Scientist: The target is the DNA-entry nuclease from Bacillales: MDLKGILSSPQVSSTSYDKVIYFQADRYPKTAAHIEYAIDKGKSAICTIDCDGAEENRSQSLKGIPTKKGYDRDEYPMAFCDEGGTDVDIEYVKPADNRGAGSWISHQVNDFPDGTKILIQVK

The starting design is a minibinder of 66 residues: MDIAKKSIKYLKELAKKYGIDPDEFVKLFMKEYGMDSEDELEEFFEEALDPEYEMMDFLEFVLKKR

Computed backbone of the complex, before any changes:
Amino acid sequence: MDLKGILSSPQVSSTSYDKVIYFQADRYPKTAAHIEYAIDKGKSAICTIDCDGAEENRSQSLKGIPTKKGYDRDEYPMAFCDEGGTDVDIEYVKPADNRGAGSWISHQVNDFPDGTKILIQVK
Amino acid sequence: MDIAKKSIKYLKELAKKYGIDPDEFVKLFMKEYGMDSEDELEEFFEEALDPEYEMMDFLEFVLKKR
């Protein structure tokens, strides 16, 4: 009789990721500061890609948050992350910084399938 | 010519160099960055730390998709 049942107990990890993205603070300093602040307050540094859920997440995260002239409402975790939506940090960020950051991130993750877990590190 | 107008001119010249219609490339760039008007585009280029990087990053992305 072999020991497969005894030795095959899974180890449960509380943190895992498939990819790392190094967010460029020198290029997008305002968005980078928001990401760091949100993570320091306990928001997830992991983004599980869920492109189909992004529009609903954005609707939930921005509900009741007024627009501010000359600013974007930046969400962390981001709307395309499963971790986004109802429990995110919102900060007003200058549009060129925030939109540049969003475009750059989008290009970094474009080829990753939904369900990919990304660790976001600010550098 | 101010920085914003120089950047818009450069964006159009970049499109021509790569065989993309300049007006369409400007529209695609504006759509990528969520801008609805040329005034917003001018504000973007005045505010951005590295407008040339943003244009090249988008160009590379567009060319990769073709």

Where do they meet?

Colleague: Mostly along a helical stretch of the target that includes A96, R99, G100, S103, W104, H107 and N110. Its loop residues K94 and D111 flank that stretch, and D26 to P29 form another patch. The binder covers this site with helices 2, 3 and 4 and nearby loops. All structures and outcomes here are computed, so the rankings reflect predictions rather than measured binding.

Scientist: What does the binder mutation E32N do in the first round?

Colleague: Computed binding goes up, and E32N is carried forward. On helix 2, glutamate hydrogen-bonds to the target's S103 and H107 and rests against S103. Asparagine keeps those hydrogen bonds with a shorter, neutral side chain, while the binder's E40 gains a salt bridge to the target's R99. Either change could contribute.

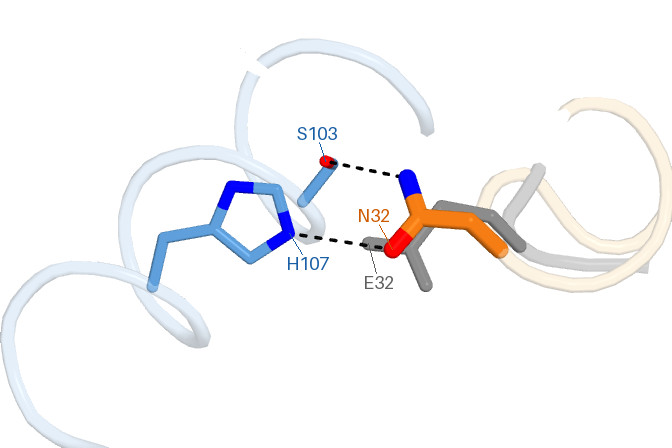
E32N beside target S103 and H107, with the old side chain gray, the new one orange and target residues blue. In every panel, a dashed line is a polar contact in that particular model; the description keeps to bonds found in a majority of the models.

Scientist: How about L49V, in the loop before helix 4?

Colleague: It ranks level with the best design so far, so leucine stays. Leucine lies against the target's P29, whereas valine meets its R27. The binder's Y53 gains a hydrogen bond to R27, but its E47 loses touch with target K94. These exchanges may cancel out.

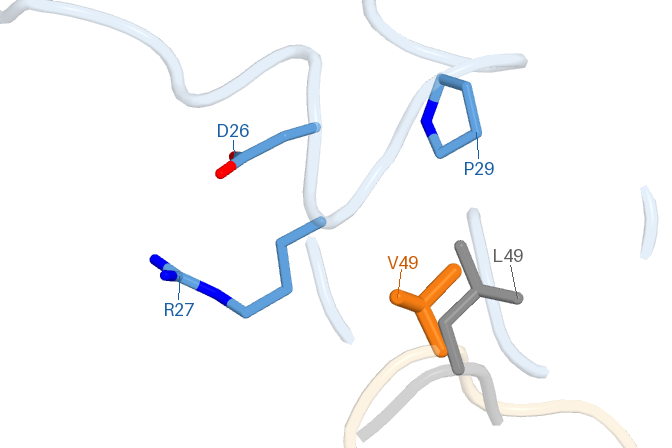
L49V with target residues D26, R27 and P29.

Scientist: And E47L, on helix 3?

Colleague: Predicted affinity decreases sharply. Glutamate fits against the target's K94 and A96 and hydrogen-bonds to the A96 backbone. Leucine only grazes A96, and its side chain cannot accept a hydrogen bond, so a polar anchor seems to be lost.

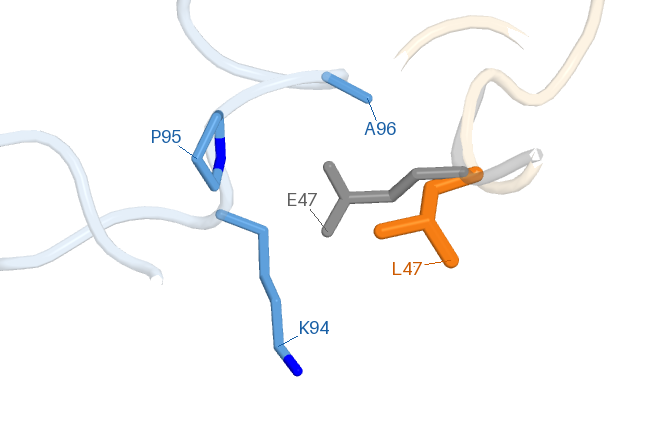
E47L with target residues K94, P95 and A96.

Scientist: What happens with D57H, on helix 4?

Colleague: It ranks lower. Like aspartate, histidine hydrogen-bonds to the target's H107, and it also presses against W104 and H107. The added contact doesn't explain the decline, though a small, negatively charged group may suit this spot better.

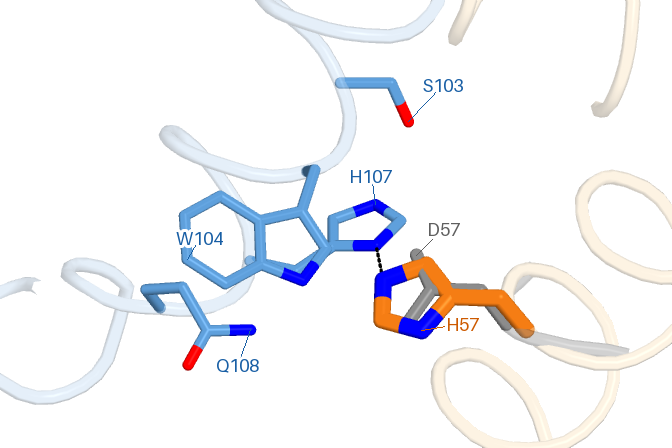
D57H among target residues S103, W104, H107 and Q108.

Scientist: Further along that helix, how does F61E fare?

Colleague: It is far inferior by the score. Phenylalanine covers the target's H107 and N110, and with glutamate the binder cannot be placed reliably. Losing that broad aromatic surface is a plausible cause, but there are no trustworthy new contacts to examine.

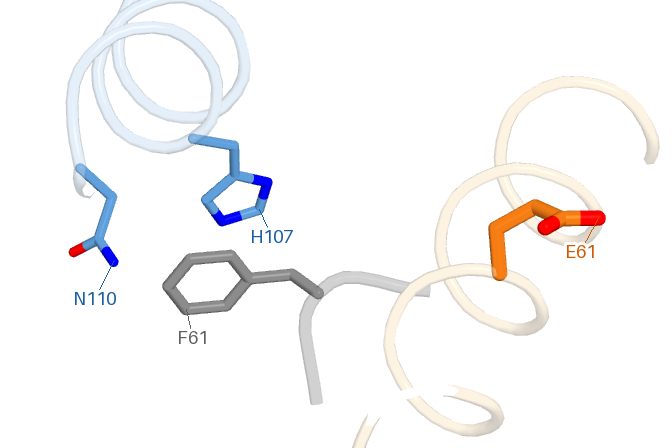
F61E laid onto the earlier design's pose, beside target H107 and N110.

Scientist: Back on helix 2, what about Y33L?

Colleague: Computed binding goes down steeply. Tyrosine spans the target's R99, G100 and S103, while leucine reaches only R99, with a backbone hydrogen bond there. Glycine has no side chain, so G100 may offer a flat bed for a ring. The binder's E40 also loses its salt bridge and its E47 the bond to the target backbone, which new contacts from binder F44 and D50 apparently cannot offset.

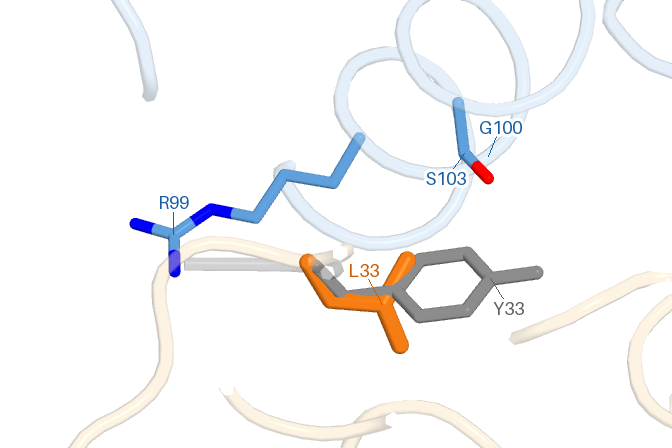
Y33L with target residues R99, G100 and S103.

Scientist: What does L49D do?

Colleague: It is expected to hurt a great deal. Leucine's contact with the target's P29 disappears, and aspartate finds no lasting partner. A short, charged side chain is costly to pull out of water and may get nothing in return here.

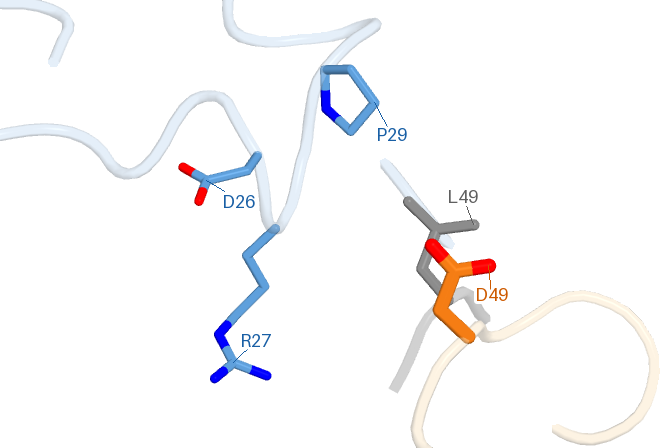
L49D near target residues D26, R27 and P29.

Scientist: And the opposite charge, L49R?

Colleague: Predicted affinity is essentially unchanged, so leucine remains. Arginine keeps the contact with the target's P29, lies along R27 and hydrogen-bonds to the D26 backbone. Leucine, valine and arginine all touch this patch while aspartate does not, which suggests that keeping contact matters more than the exact side chain.

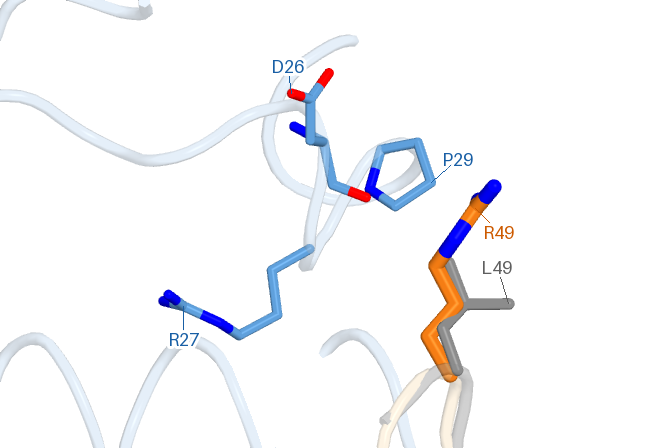
L49R near target residues D26, R27 and P29.

Scientist: How does M35R turn out, in the loop after helix 2?

Colleague: It ranks much lower. Methionine only brushes the target's R99, and arginine puts a second positive charge close to it, so repulsion is likely. Binder Y33 gains a backbone hydrogen bond to R99, but E40 loses its salt bridge, and the binder's N32 no longer bonds to target H107.

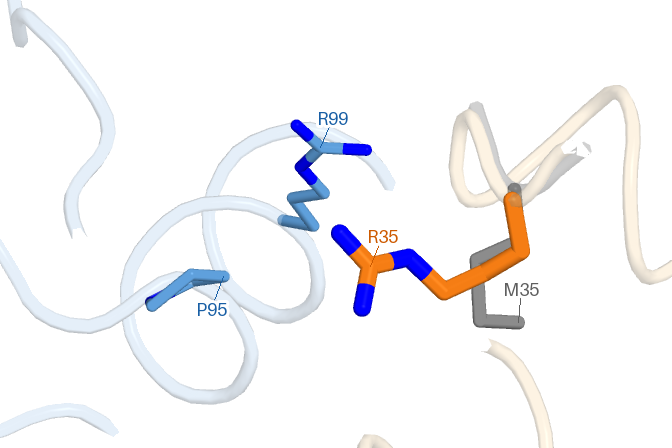
M35R beside target residues P95 and R99.

Scientist: What about E54H, on helix 4?

Colleague: Predicted affinity decreases markedly. Glutamate sits against the target's Y28 and hydrogen-bonds to it, whereas histidine merely skims Y28, A96 and G100. Some contacts form elsewhere, but the binder's E40 and D57 lose their links to target R99 and H107, so the disturbance seems to spread across the interface.

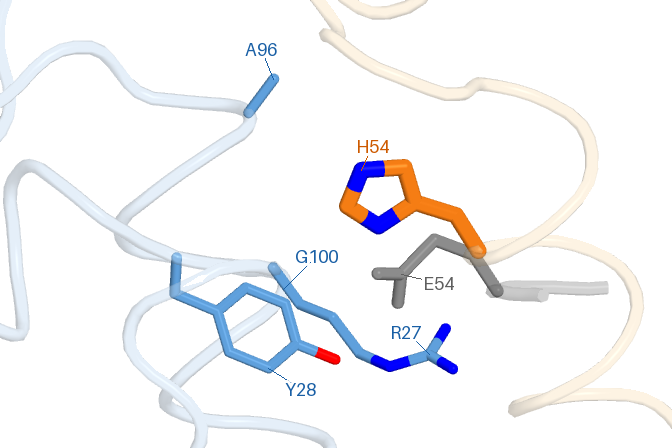
E54H with target residues R27, Y28, A96 and G100.

Scientist: And E54R at the same position?

Colleague: That is far inferior by the score. Arginine still leans on the target's Y28, but hydrogen-bonds to the A96 backbone instead. The binder's E47 loses its close fit with target K94 and A96, and the E40 salt bridge goes. The new bond appears to be no substitute for the one to Y28.

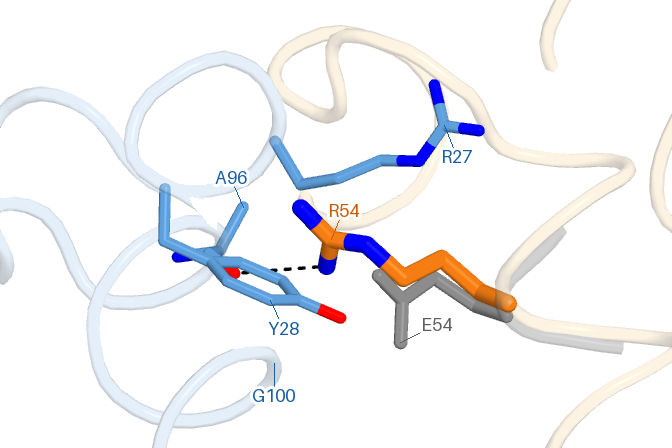
E54R with target residues R27, Y28, A96 and G100.

Scientist: What comes of K65N, near the binder's C terminus?

Colleague: It ranks higher, and joins E32N in the best design so far. Lysine hardly engages the target's N110, while asparagine hydrogen-bonds to it. Amides can both donate and accept hydrogen bonds, which makes them natural partners. The starting design's salt bridge from binder K64 to target D111 also reappears, so this end of helix 4 may be better secured.

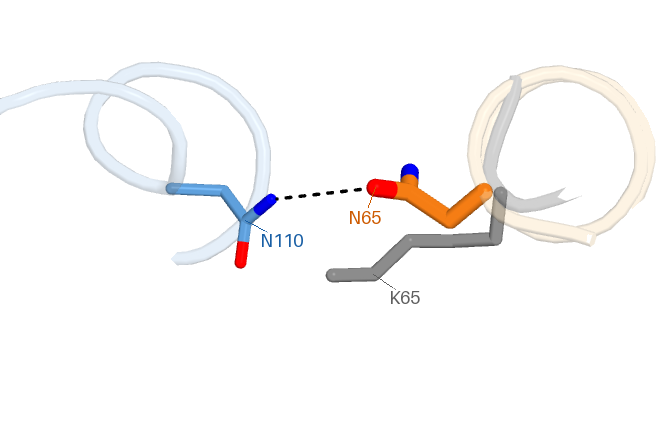
K65N beside target residue N110.

Scientist: On that background, what does M35Y do?

Colleague: Computed binding goes down. Tyrosine makes fuller contact with the target's R99 than methionine does, but the binder's E40 loses its salt bridge to that arginine. A new one, from binder D50 to target R27, apparently doesn't compensate. Both replacements at position 35 lose the E40 pairing, a possible common cause.

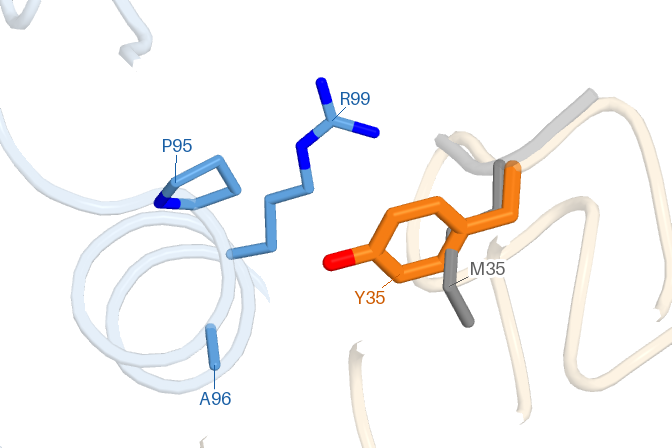
M35Y with target residues P95, A96 and R99.

Scientist: How does Y33F compare?

Colleague: It is inferior by the score. Phenylalanine lies across the target's R99, G100 and S103 just as tyrosine does, so the contacts don't explain the difference. The hydroxyl seems to contribute something, although no partner for it is evident.

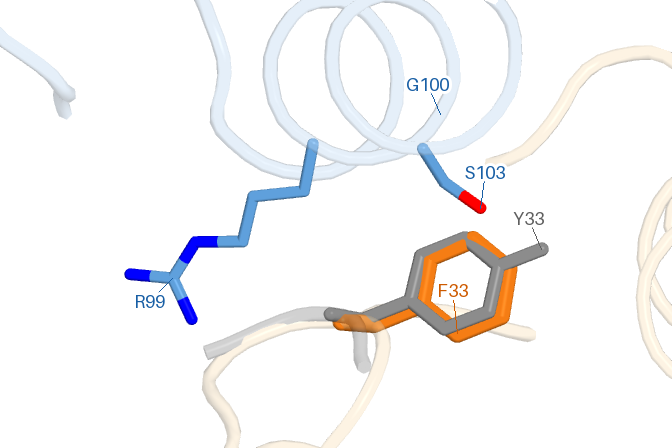
Y33F beside target residues R99, G100 and S103.

Scientist: What is the result for E54L?

Colleague: It ranks far lower. Leucine cannot make glutamate's hydrogen bond to the target's Y28 and has only glancing contact with Y28, A96 and G100. Despite a few new contacts elsewhere, the binder's N32, E40 and Y53 lose polar links. Histidine, arginine and leucine all forfeit both the Y28 bond and the E40 salt bridge, suggesting that glutamate helps seat the whole binder.

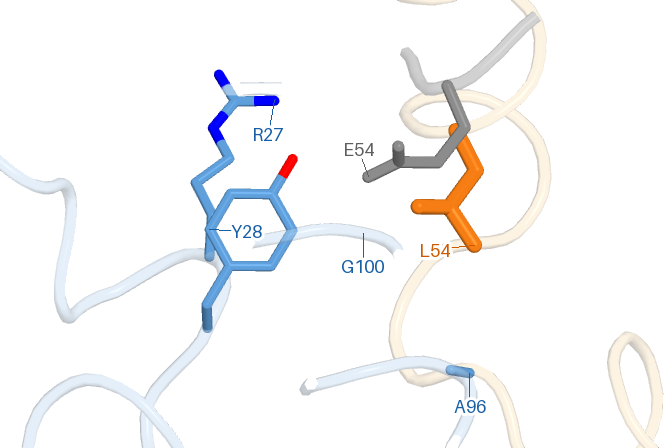
E54L among target residues R27, Y28, A96 and G100.

Scientist: And a larger ring, with Y33W?

Colleague: That mutation is expected to hurt severely. Tyrosine's fit over the target's R99, G100 and S103 gives way to a complex with no dependable arrangement. Tryptophan may be too bulky, though that cannot be checked against contacts. With leucine and phenylalanine also behind, this surface seems particular about its side chain.

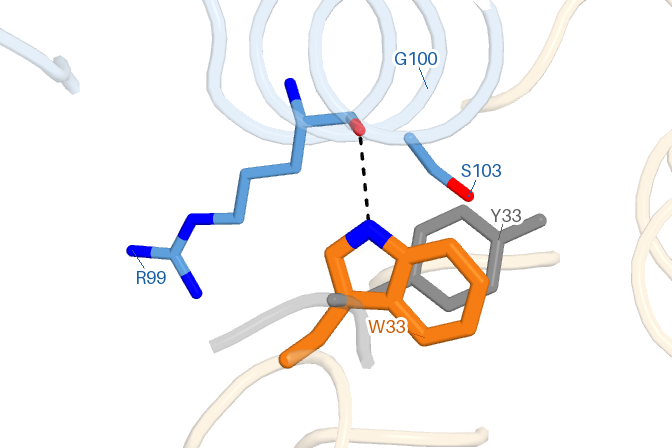
Y33W with target residues R99, G100 and S103.

Scientist: What does E47Q give?

Colleague: Computed binding goes down by a wide margin. Glutamine keeps both the contact with the target's A96 and the hydrogen bond to its backbone, but loses K94. That hydrogen bond alone is therefore not enough. Since leucine and glutamine are both neutral and both lose K94, a negative charge near that lysine probably matters.

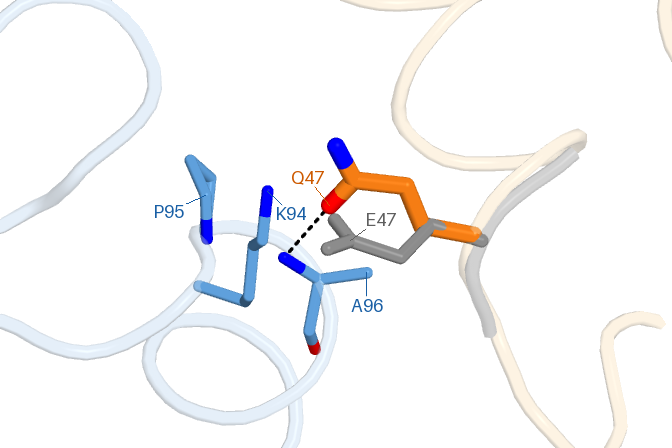
E47Q beside target residues K94, P95 and A96.

Scientist: How about N32S?

Colleague: Predicted affinity decreases greatly. Serine hydrogen-bonds to the target's S103 and H107 as asparagine does, so the local contacts don't account for it. Elsewhere, binder G34 loses its backbone bond to target R99 and binder Y53 comes away from target W104, although the D50 salt bridge to target R27 appears. The shorter side chain may keep its partners only by shifting the binder.

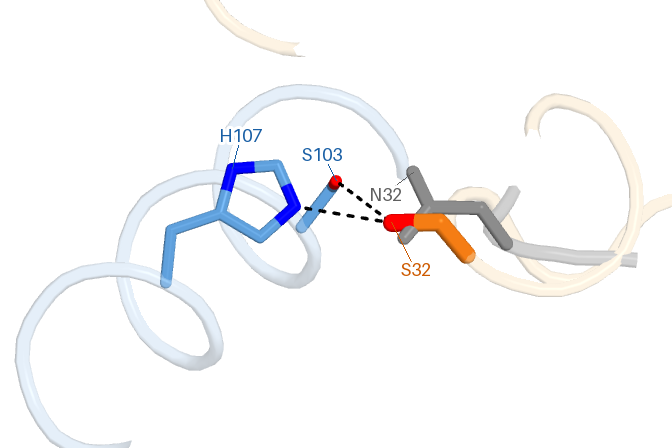
N32S beside target residues S103 and H107.

Scientist: Which design is best overall?

Colleague: The one carrying E32N/K65N, which ranks far higher than the start and has a confidently predicted interface: MDIAKKSIKYLKELAKKYGIDPDEFVKLFMKNYGMDSEDELEEFFEEALDPEYEMMDFLEFVLKNR

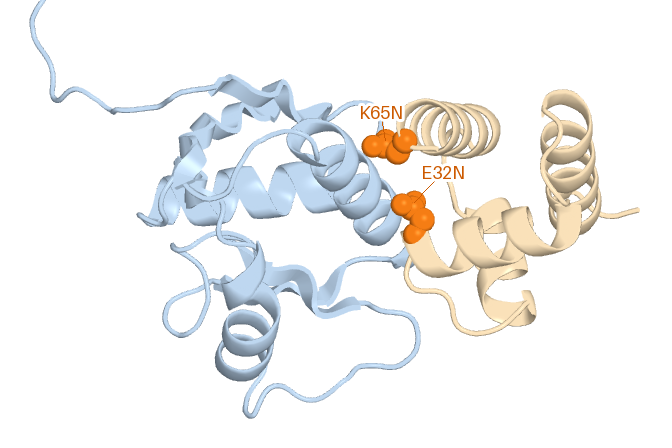
The whole final complex, with the target pale blue, the binder pale orange and the E32N/K65N side chains as orange spheres.

Scientist: So what does this target want from a binder?

Colleague: The predictions favor acidic side chains in specific places: binder E47 beside the target's K94 and A96 backbone, E54 at its Y28, and D57 at its H107. They also favor aromatic cover, with binder Y33 over the target's R99, G100 and S103, and F61 over its H107 and N110. Even close relatives, phenylalanine at 33 and glutamine at 47, lower computed binding.

Asparagine is preferred among the residues tried at binder position 32, facing target S103 and H107, and at 65, facing target N110. The modelled interface also includes binder G34, F44 and Y53, and salt bridges from binder E40 and K64 to target R99 and D111, though no round mutates those positions. Binder position 49 is more tolerant, accepting leucine, valine or arginine.

The predictions argue against aspartate at 49, against replacing the acids at 47, 54 and 57 or the rings at 33 and 61, and against arginine or tyrosine at 35, next to the target's R99. Extra contact is not enough in itself: D57H and M35Y each add contact where they sit, and both rank lower.